Side-chain swaps in an antibody Fv designed against ThiS

The target is the sulfur carrier protein ThiS from Betaproteobacteria: MDISLNGQRVDVDAATLQDLLQQRGYEPGAAIACAINQQFVPRAQWAQRTLNDGDRIDVVSPITGG

The starting Fv, numbered sequentially along each chain, is: VH: QVQLVQSGAEVKKPGASVKVSCKASGYTFGFYLYNWVRQAPRQGLEWMGMIVPVIDHTRYAQKFKDRVTMTRDTSTSTVYMELSSLRSEDTAVYYCAREEDLLDDELRDYWGQGTLVTVSS VL: DIVMTQTPLSLSVTPGQPASISCRSSESSLESDDHFFPYWYLHKPGQPPQLLIYLDSKRASGVPDRFSGSGSGTDFTLKISRVEAEDVGVYYCMQYPEVSHTFGGGTKVEIK

None of these binders has been made or assayed, so every structure and binding effect is a prediction.

Q: The starting design is the first reference, and the model cannot place it reliably on ThiS, so its contacts are unknown. What does heavy-chain Phe31Ile, in CDR-H1, do?

A: The ranking is about level, and the reference stays. Trading the aromatic ring for a branched aliphatic group leaves the docking uncertain.

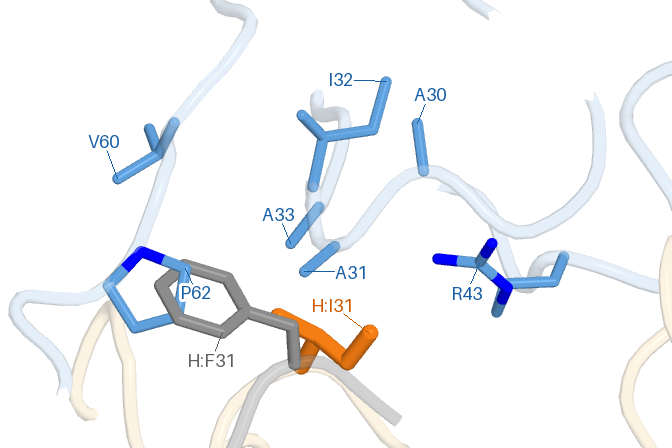
Heavy-chain Phe31Ile is shown with the old side chain gray, the new one orange, and target residues including Ala31, Ile32, Ala33 and Pro62 blue. Only one of the repeated predictions is pictured each time, with dashes for its possible hydrogen bonds; the description keeps to bonds found in a majority of the models.

Q: How does heavy-chain Tyr32Trp, which enlarges the next side chain in CDR-H1, fare?

A: It ranks lower and is dropped. Neither version docks convincingly, so no contact can explain the difference.

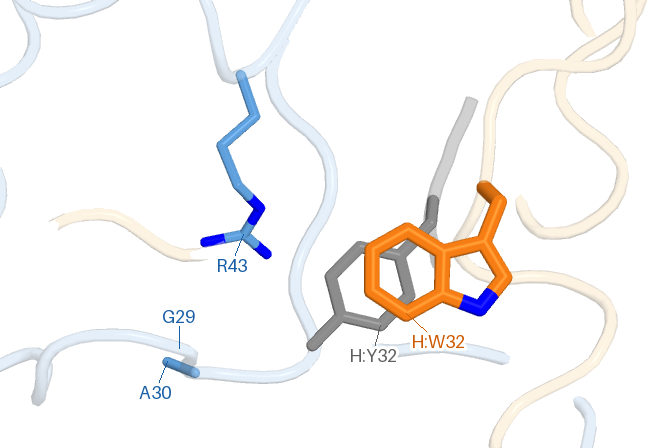
Heavy-chain Tyr32Trp appears with target Gly29, Ala30 and Arg43.

Q: What follows from heavy-chain Leu103Ile, which moves a side-chain branch closer to the CDR-H3 backbone?

A: The calculation has no real preference, and the reference is kept. The binding geometry remains unresolved.

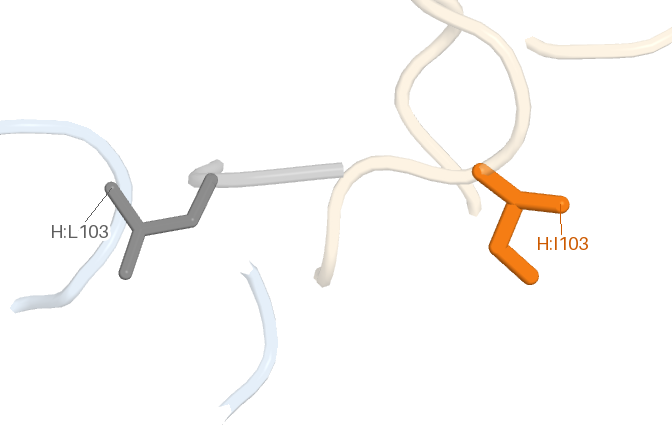
Heavy-chain Leu103Ile is shown with the old binder laid onto the new pose and no target residue near enough to draw.

Q: What if heavy-chain Phe31Ile is paired with light-chain Pro97Gly, in CDR-L3?

A: The calculation strongly favors this mutant, which becomes the reference. The Fv now has a defined pose, with heavy-chain Ile31 against a nonpolar patch of target Ala31, Ile32, Ala33 and Pro62. Light-chain Gly97 makes no lasting contact, yet it matters, since the isoleucine alone changes little. Replacing rigid proline may let CDR-L3 take a shape that suits its neighbors. Whether glycine would suffice alone is untested.

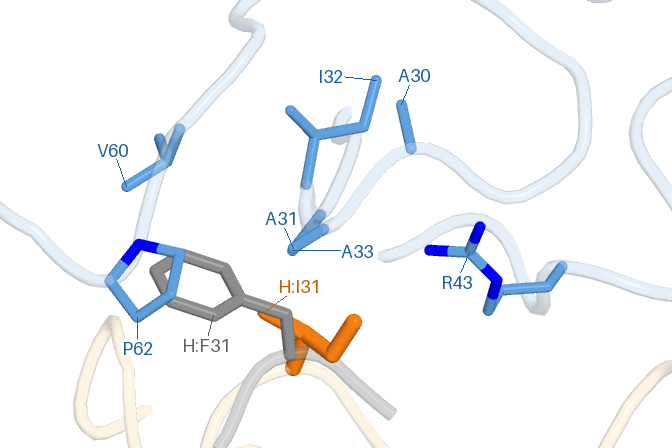
Heavy-chain Phe31Ile is drawn among target residues including Ala31, Ile32, Ala33, Arg43 and Pro62.

Q: Light-chain His35, in CDR-L1, lies against target Arg49 and hydrogen-bonds to it. What does His35Pro do?

A: The modelled interaction gets much weaker, so the swap is discarded. Proline loses both contacts. In the light chain, Tyr96 also trades its backbone hydrogen bond to target Gln45 for simple contact, and Glu98 shifts from target Arg49 to Gln39. Proline has no polar side-chain group and restricts the backbone, either of which could unsettle this region.

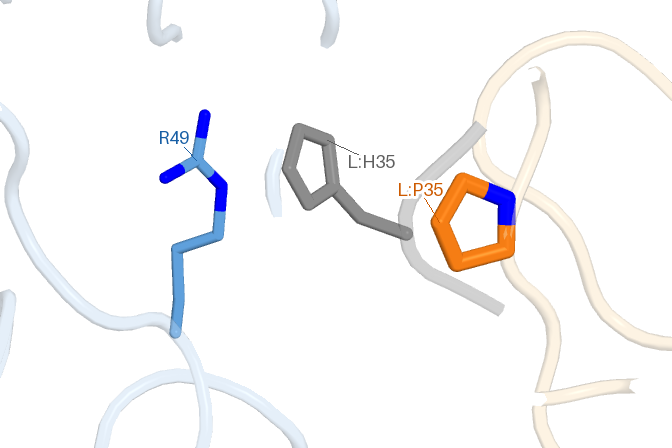
Light-chain His35Pro is shown beside target Arg49.

Q: Light-chain Tyr96, in CDR-L3, rests on target Pro42 and makes a backbone hydrogen bond to target Gln45. How does Tyr96Thr compare?

A: It is disfavored, and tyrosine stays. Threonine keeps the backbone bond and adds another hydrogen bond to target Gln45, but leaves target Pro42. Light-chain Glu98 gains contact with target Gln39, while light-chain His35 loses its bond to target Arg49. A ring against proline seems worth more than the added polar contact.

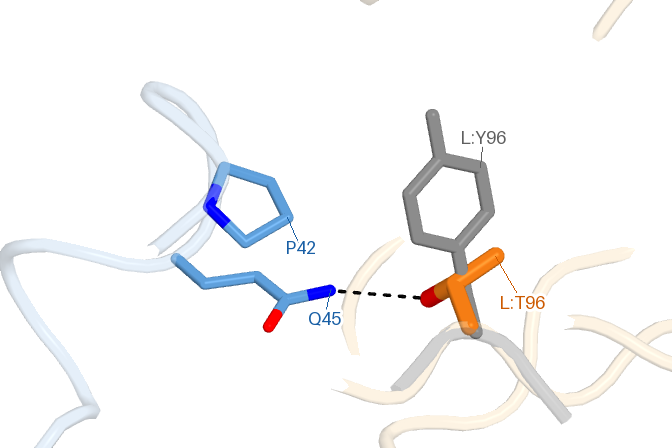
Light-chain Tyr96Thr appears with target Pro42 and Gln45.

Q: Neither heavy-chain Leu103 nor light-chain His101, in CDR-L3, consistently touches ThiS. What happens with Leu103Ile and His101Asn together?

A: The mutant ranks far lower and is set aside. The new residues also stay off the target, but other light-chain contacts change. Hydrogen bonds from His35 to target Arg49 and from Tyr39 to target Gln45 disappear, and Leu55 replaces Tyr54 against target Ala44. This suggests an indirect effect on loop positioning, which cannot be assigned to either swap.

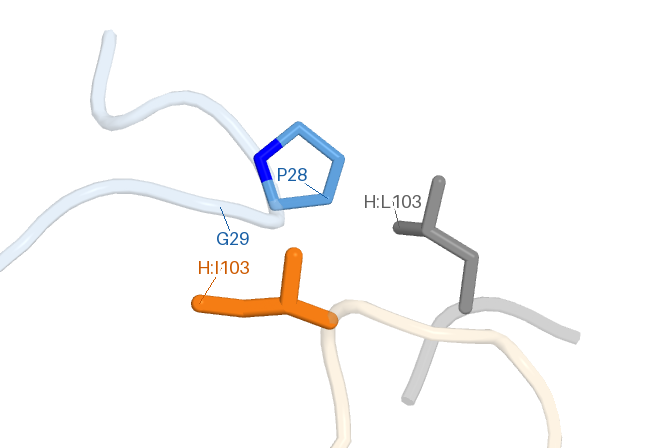
Heavy-chain Leu103Ile is shown near target Pro28 and Gly29, with the old binder laid onto the new pose.

Q: Light-chain His35 bonds to target Arg49, and light-chain framework residue Tyr54 touches target Ala44. What comes of combining His35Gln with Tyr54Val?

A: By the model, this mutant is much less likely to bind, and the reference holds. It has no reliable placement from which to read contacts. Removing both rings may cost packing surface, but their separate effects are unknown.

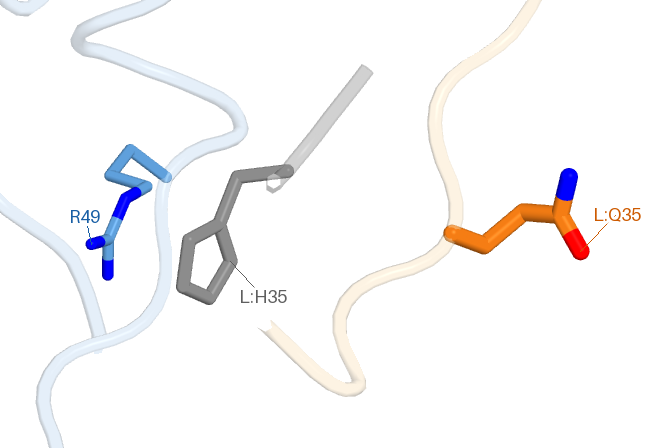
Light-chain His35Gln is shown by target Arg49, with the mutant laid onto the reference pose.

Q: Light-chain Tyr39, in CDR-L1, hydrogen-bonds to target Gln45. How does Tyr39Arg fare?

A: It ranks higher and becomes the reference. Arginine only grazes target Ala44, and light-chain Tyr96 loses its backbone bond to target Gln45. However, target Gln39 gains a backbone hydrogen bond from light-chain Asp33, plus a hydrogen bond and packing from light-chain Glu98. The benefit probably comes from this rearrangement of the neighboring residues.

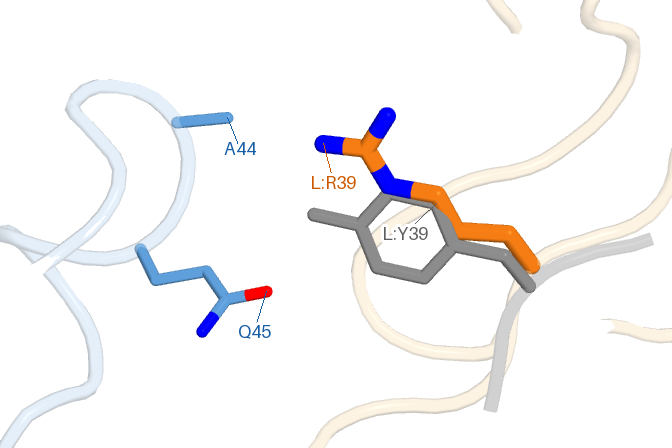
Light-chain Tyr39Arg is drawn with target Ala44 and Gln45.

Q: Light-chain Val99, in CDR-L3, sits against target Gln39. What does lengthening it with Val99Leu do?

A: The modelled interaction is essentially unchanged, so valine remains. Leucine meets the same partner, suggesting that either aliphatic size fits. Added contacts of heavy-chain Leu102 with target Arg43 and light-chain Leu55 with target Ala44 bring no clear advantage.

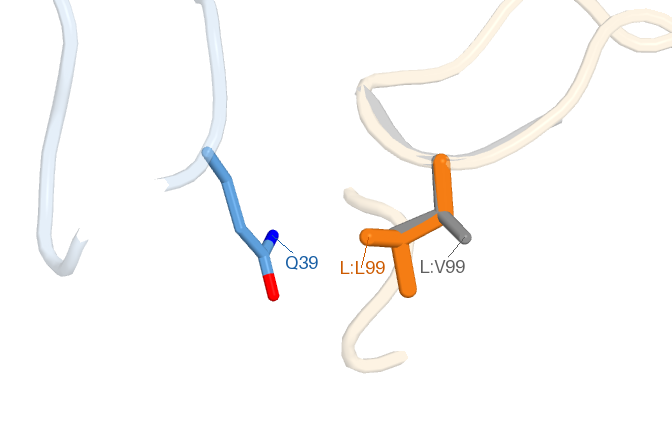
Light-chain Val99Leu appears beside target Gln39.

Q: Heavy-chain Ile55, in CDR-H2, contacts target Val60. What is the effect of Ile55Trp?

A: The modelled interaction gets stronger, and this mutant is the new reference. Tryptophan keeps target Val60 and also reaches target Ala33, Cys34, Ala35 and Phe40, while heavy-chain Thr28 meets target Pro62. The broad indole ring likely covers a nonpolar strand surface that isoleucine is too small to span.

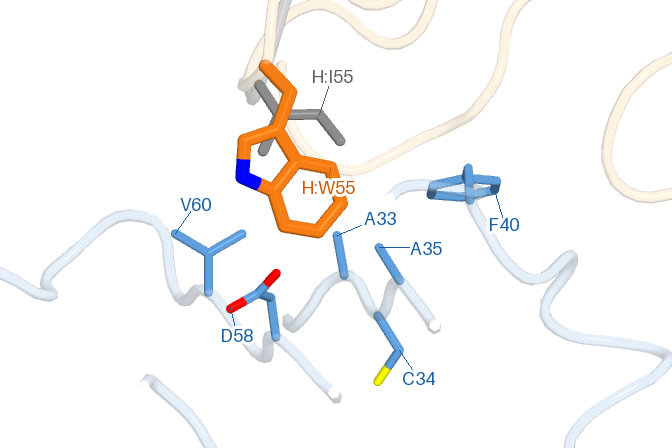
Heavy-chain Ile55Trp is shown with target Ala33, Cys34, Ala35, Phe40, Asp58 and Val60.

Q: Heavy-chain His57, in CDR-H2, brushes target Gln38 and Phe40, while light-chain His35 still bonds to target Arg49. How do His57Asn and His35Pro fare together?

A: The pair is strongly disfavored and is not kept. Asparagine makes the same glancing contacts, but proline gives up target Arg49. Light-chain Asp33 and Glu98 lose their hydrogen bonds to target Gln39, and light-chain Leu55 leaves target Gln45. Proline is the likelier cause, given its earlier result alone, though asparagine may contribute.

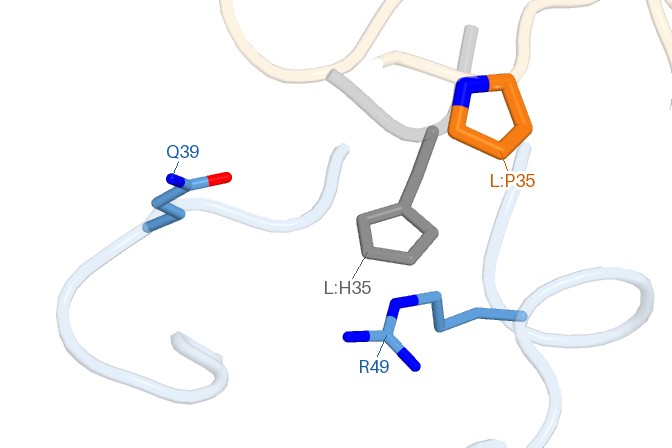
Light-chain His35Pro is drawn with target Gln39 and Arg49.

Q: Heavy-chain Leu33, in CDR-H1, leans on target Phe40. What does Leu33Val do?

A: The mutant ranks lower, so leucine stays. Valine still touches target Phe40, so the contacts alone do not explain the drop. Its shorter side chain may fit the ring less snugly.

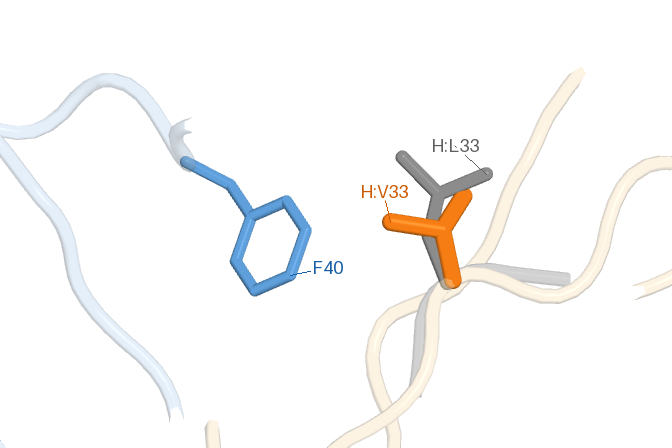
Heavy-chain Leu33Val appears beside target Phe40.

Q: Heavy-chain Ile31 covers its nonpolar patch and makes a backbone hydrogen bond to target Arg43, while light-chain Gly97 just skims target Pro42. What happens with Ile31Leu plus Gly97Tyr?

A: Binding becomes far less likely by the model, and the reference stands. The Fv no longer docks in a dependable way. Tyrosine may crowd CDR-L3 or deny it a backbone shape open to glycine, as proline might, but the leucine could share the blame.

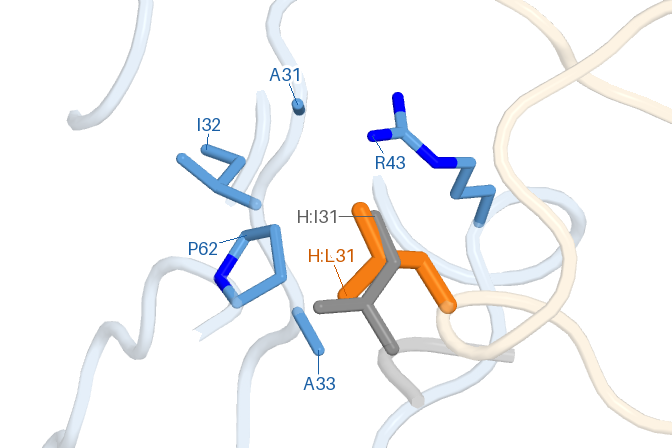
Heavy-chain Ile31Leu is shown with target Ala31, Ile32, Ala33, Arg43 and Pro62.

Q: Heavy-chain Leu103 now touches target Gly29, and light-chain Tyr96 rests on target Pro42. How do Leu103Ile and Tyr96Phe compare with the reference?

A: They rank about the same, and neither is carried forward. Isoleucine loses target Gly29, while phenylalanine retains target Pro42. Unless the effects cancel, the Gly29 contact and the tyrosine hydroxyl both seem dispensable. Together with the threonine result, this points to the ring as the useful part of light-chain Tyr96.

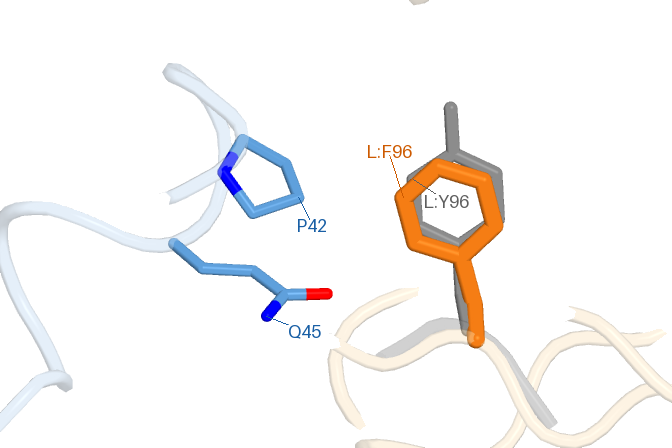
Light-chain Tyr96Phe is drawn with target Pro42 and Gln45.

Q: Light-chain Leu55, in CDR-L2, nestles against target Ala44, Gln45 and Gln48. What does Leu55Tyr do?

A: The calculation disfavors it, and leucine is retained. Tyrosine still touches target Ala44 and Gln48 and adds a hydrogen bond to the Ala44 backbone. However, it loses target Gln45, and light-chain Glu98 leaves target Phe40. The larger ring may disturb the fit more than its hydrogen bond repays.

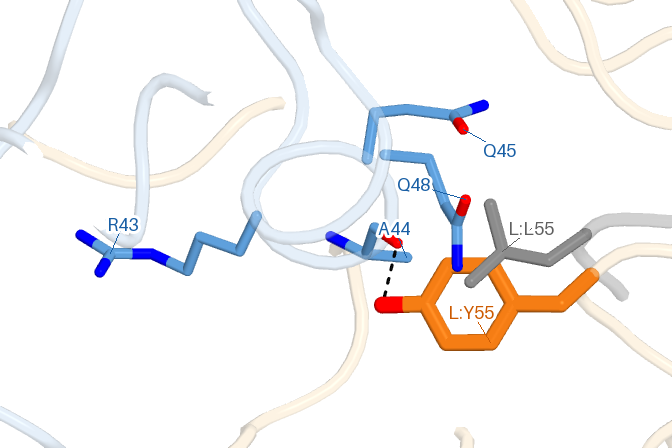
Light-chain Leu55Tyr appears with target Arg43, Ala44, Gln45 and Gln48.

The best design ranks far above the start and carries heavy-chain Phe31Ile and Ile55Trp with light-chain Tyr39Arg and Pro97Gly: VH: QVQLVQSGAEVKKPGASVKVSCKASGYTFGIYLYNWVRQAPRQGLEWMGMIVPVWDHTRYAQKFKDRVTMTRDTSTSTVYMELSSLRSEDTAVYYCAREEDLLDDELRDYWGQGTLVTVSS VL: DIVMTQTPLSLSVTPGQPASISCRSSESSLESDDHFFPRWYLHKPGQPPQLLIYLDSKRASGVPDRFSGSGSGTDFTLKISRVEAEDVGVYYCMQYGEVSHTFGGGTKVEIK

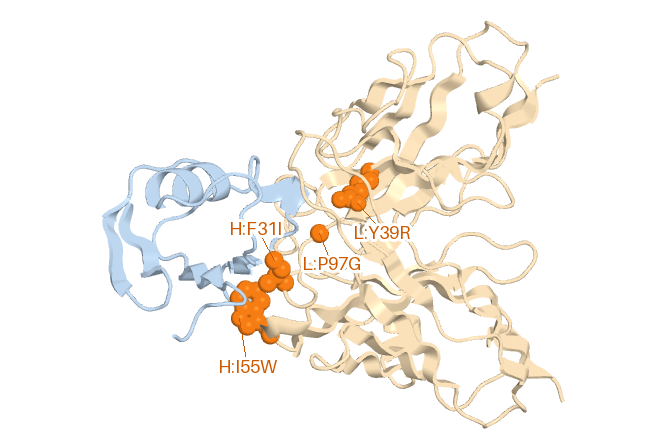
The whole final complex shows ThiS in pale blue and the Fv in pale orange, with side chains that differ from the start as orange spheres.

The predictions favor a heavy chain that covers the nonpolar face of ThiS. Ile31 meets target residues 31 to 33 and Pro62, a large aromatic at position 55 spans the strands around target Ala35 and Val60, and leucine suits position 33 better than valine against target Phe40. Heavy-chain Glu99 adds a salt bridge to target Arg43.

In the light chain, they favor His35 and acidic Glu98 at target Arg49, hydrogen bonds to target Gln39, an aromatic ring at position 96 against target Pro42, and leucine at position 55 by target Ala44 and Gln45. Light-chain Gly97 and Arg39 appear to help indirectly. The calculation argues against light-chain proline at 35, threonine at 96 and tyrosine at 55, and the latter two caution against giving up existing packing for an extra hydrogen bond.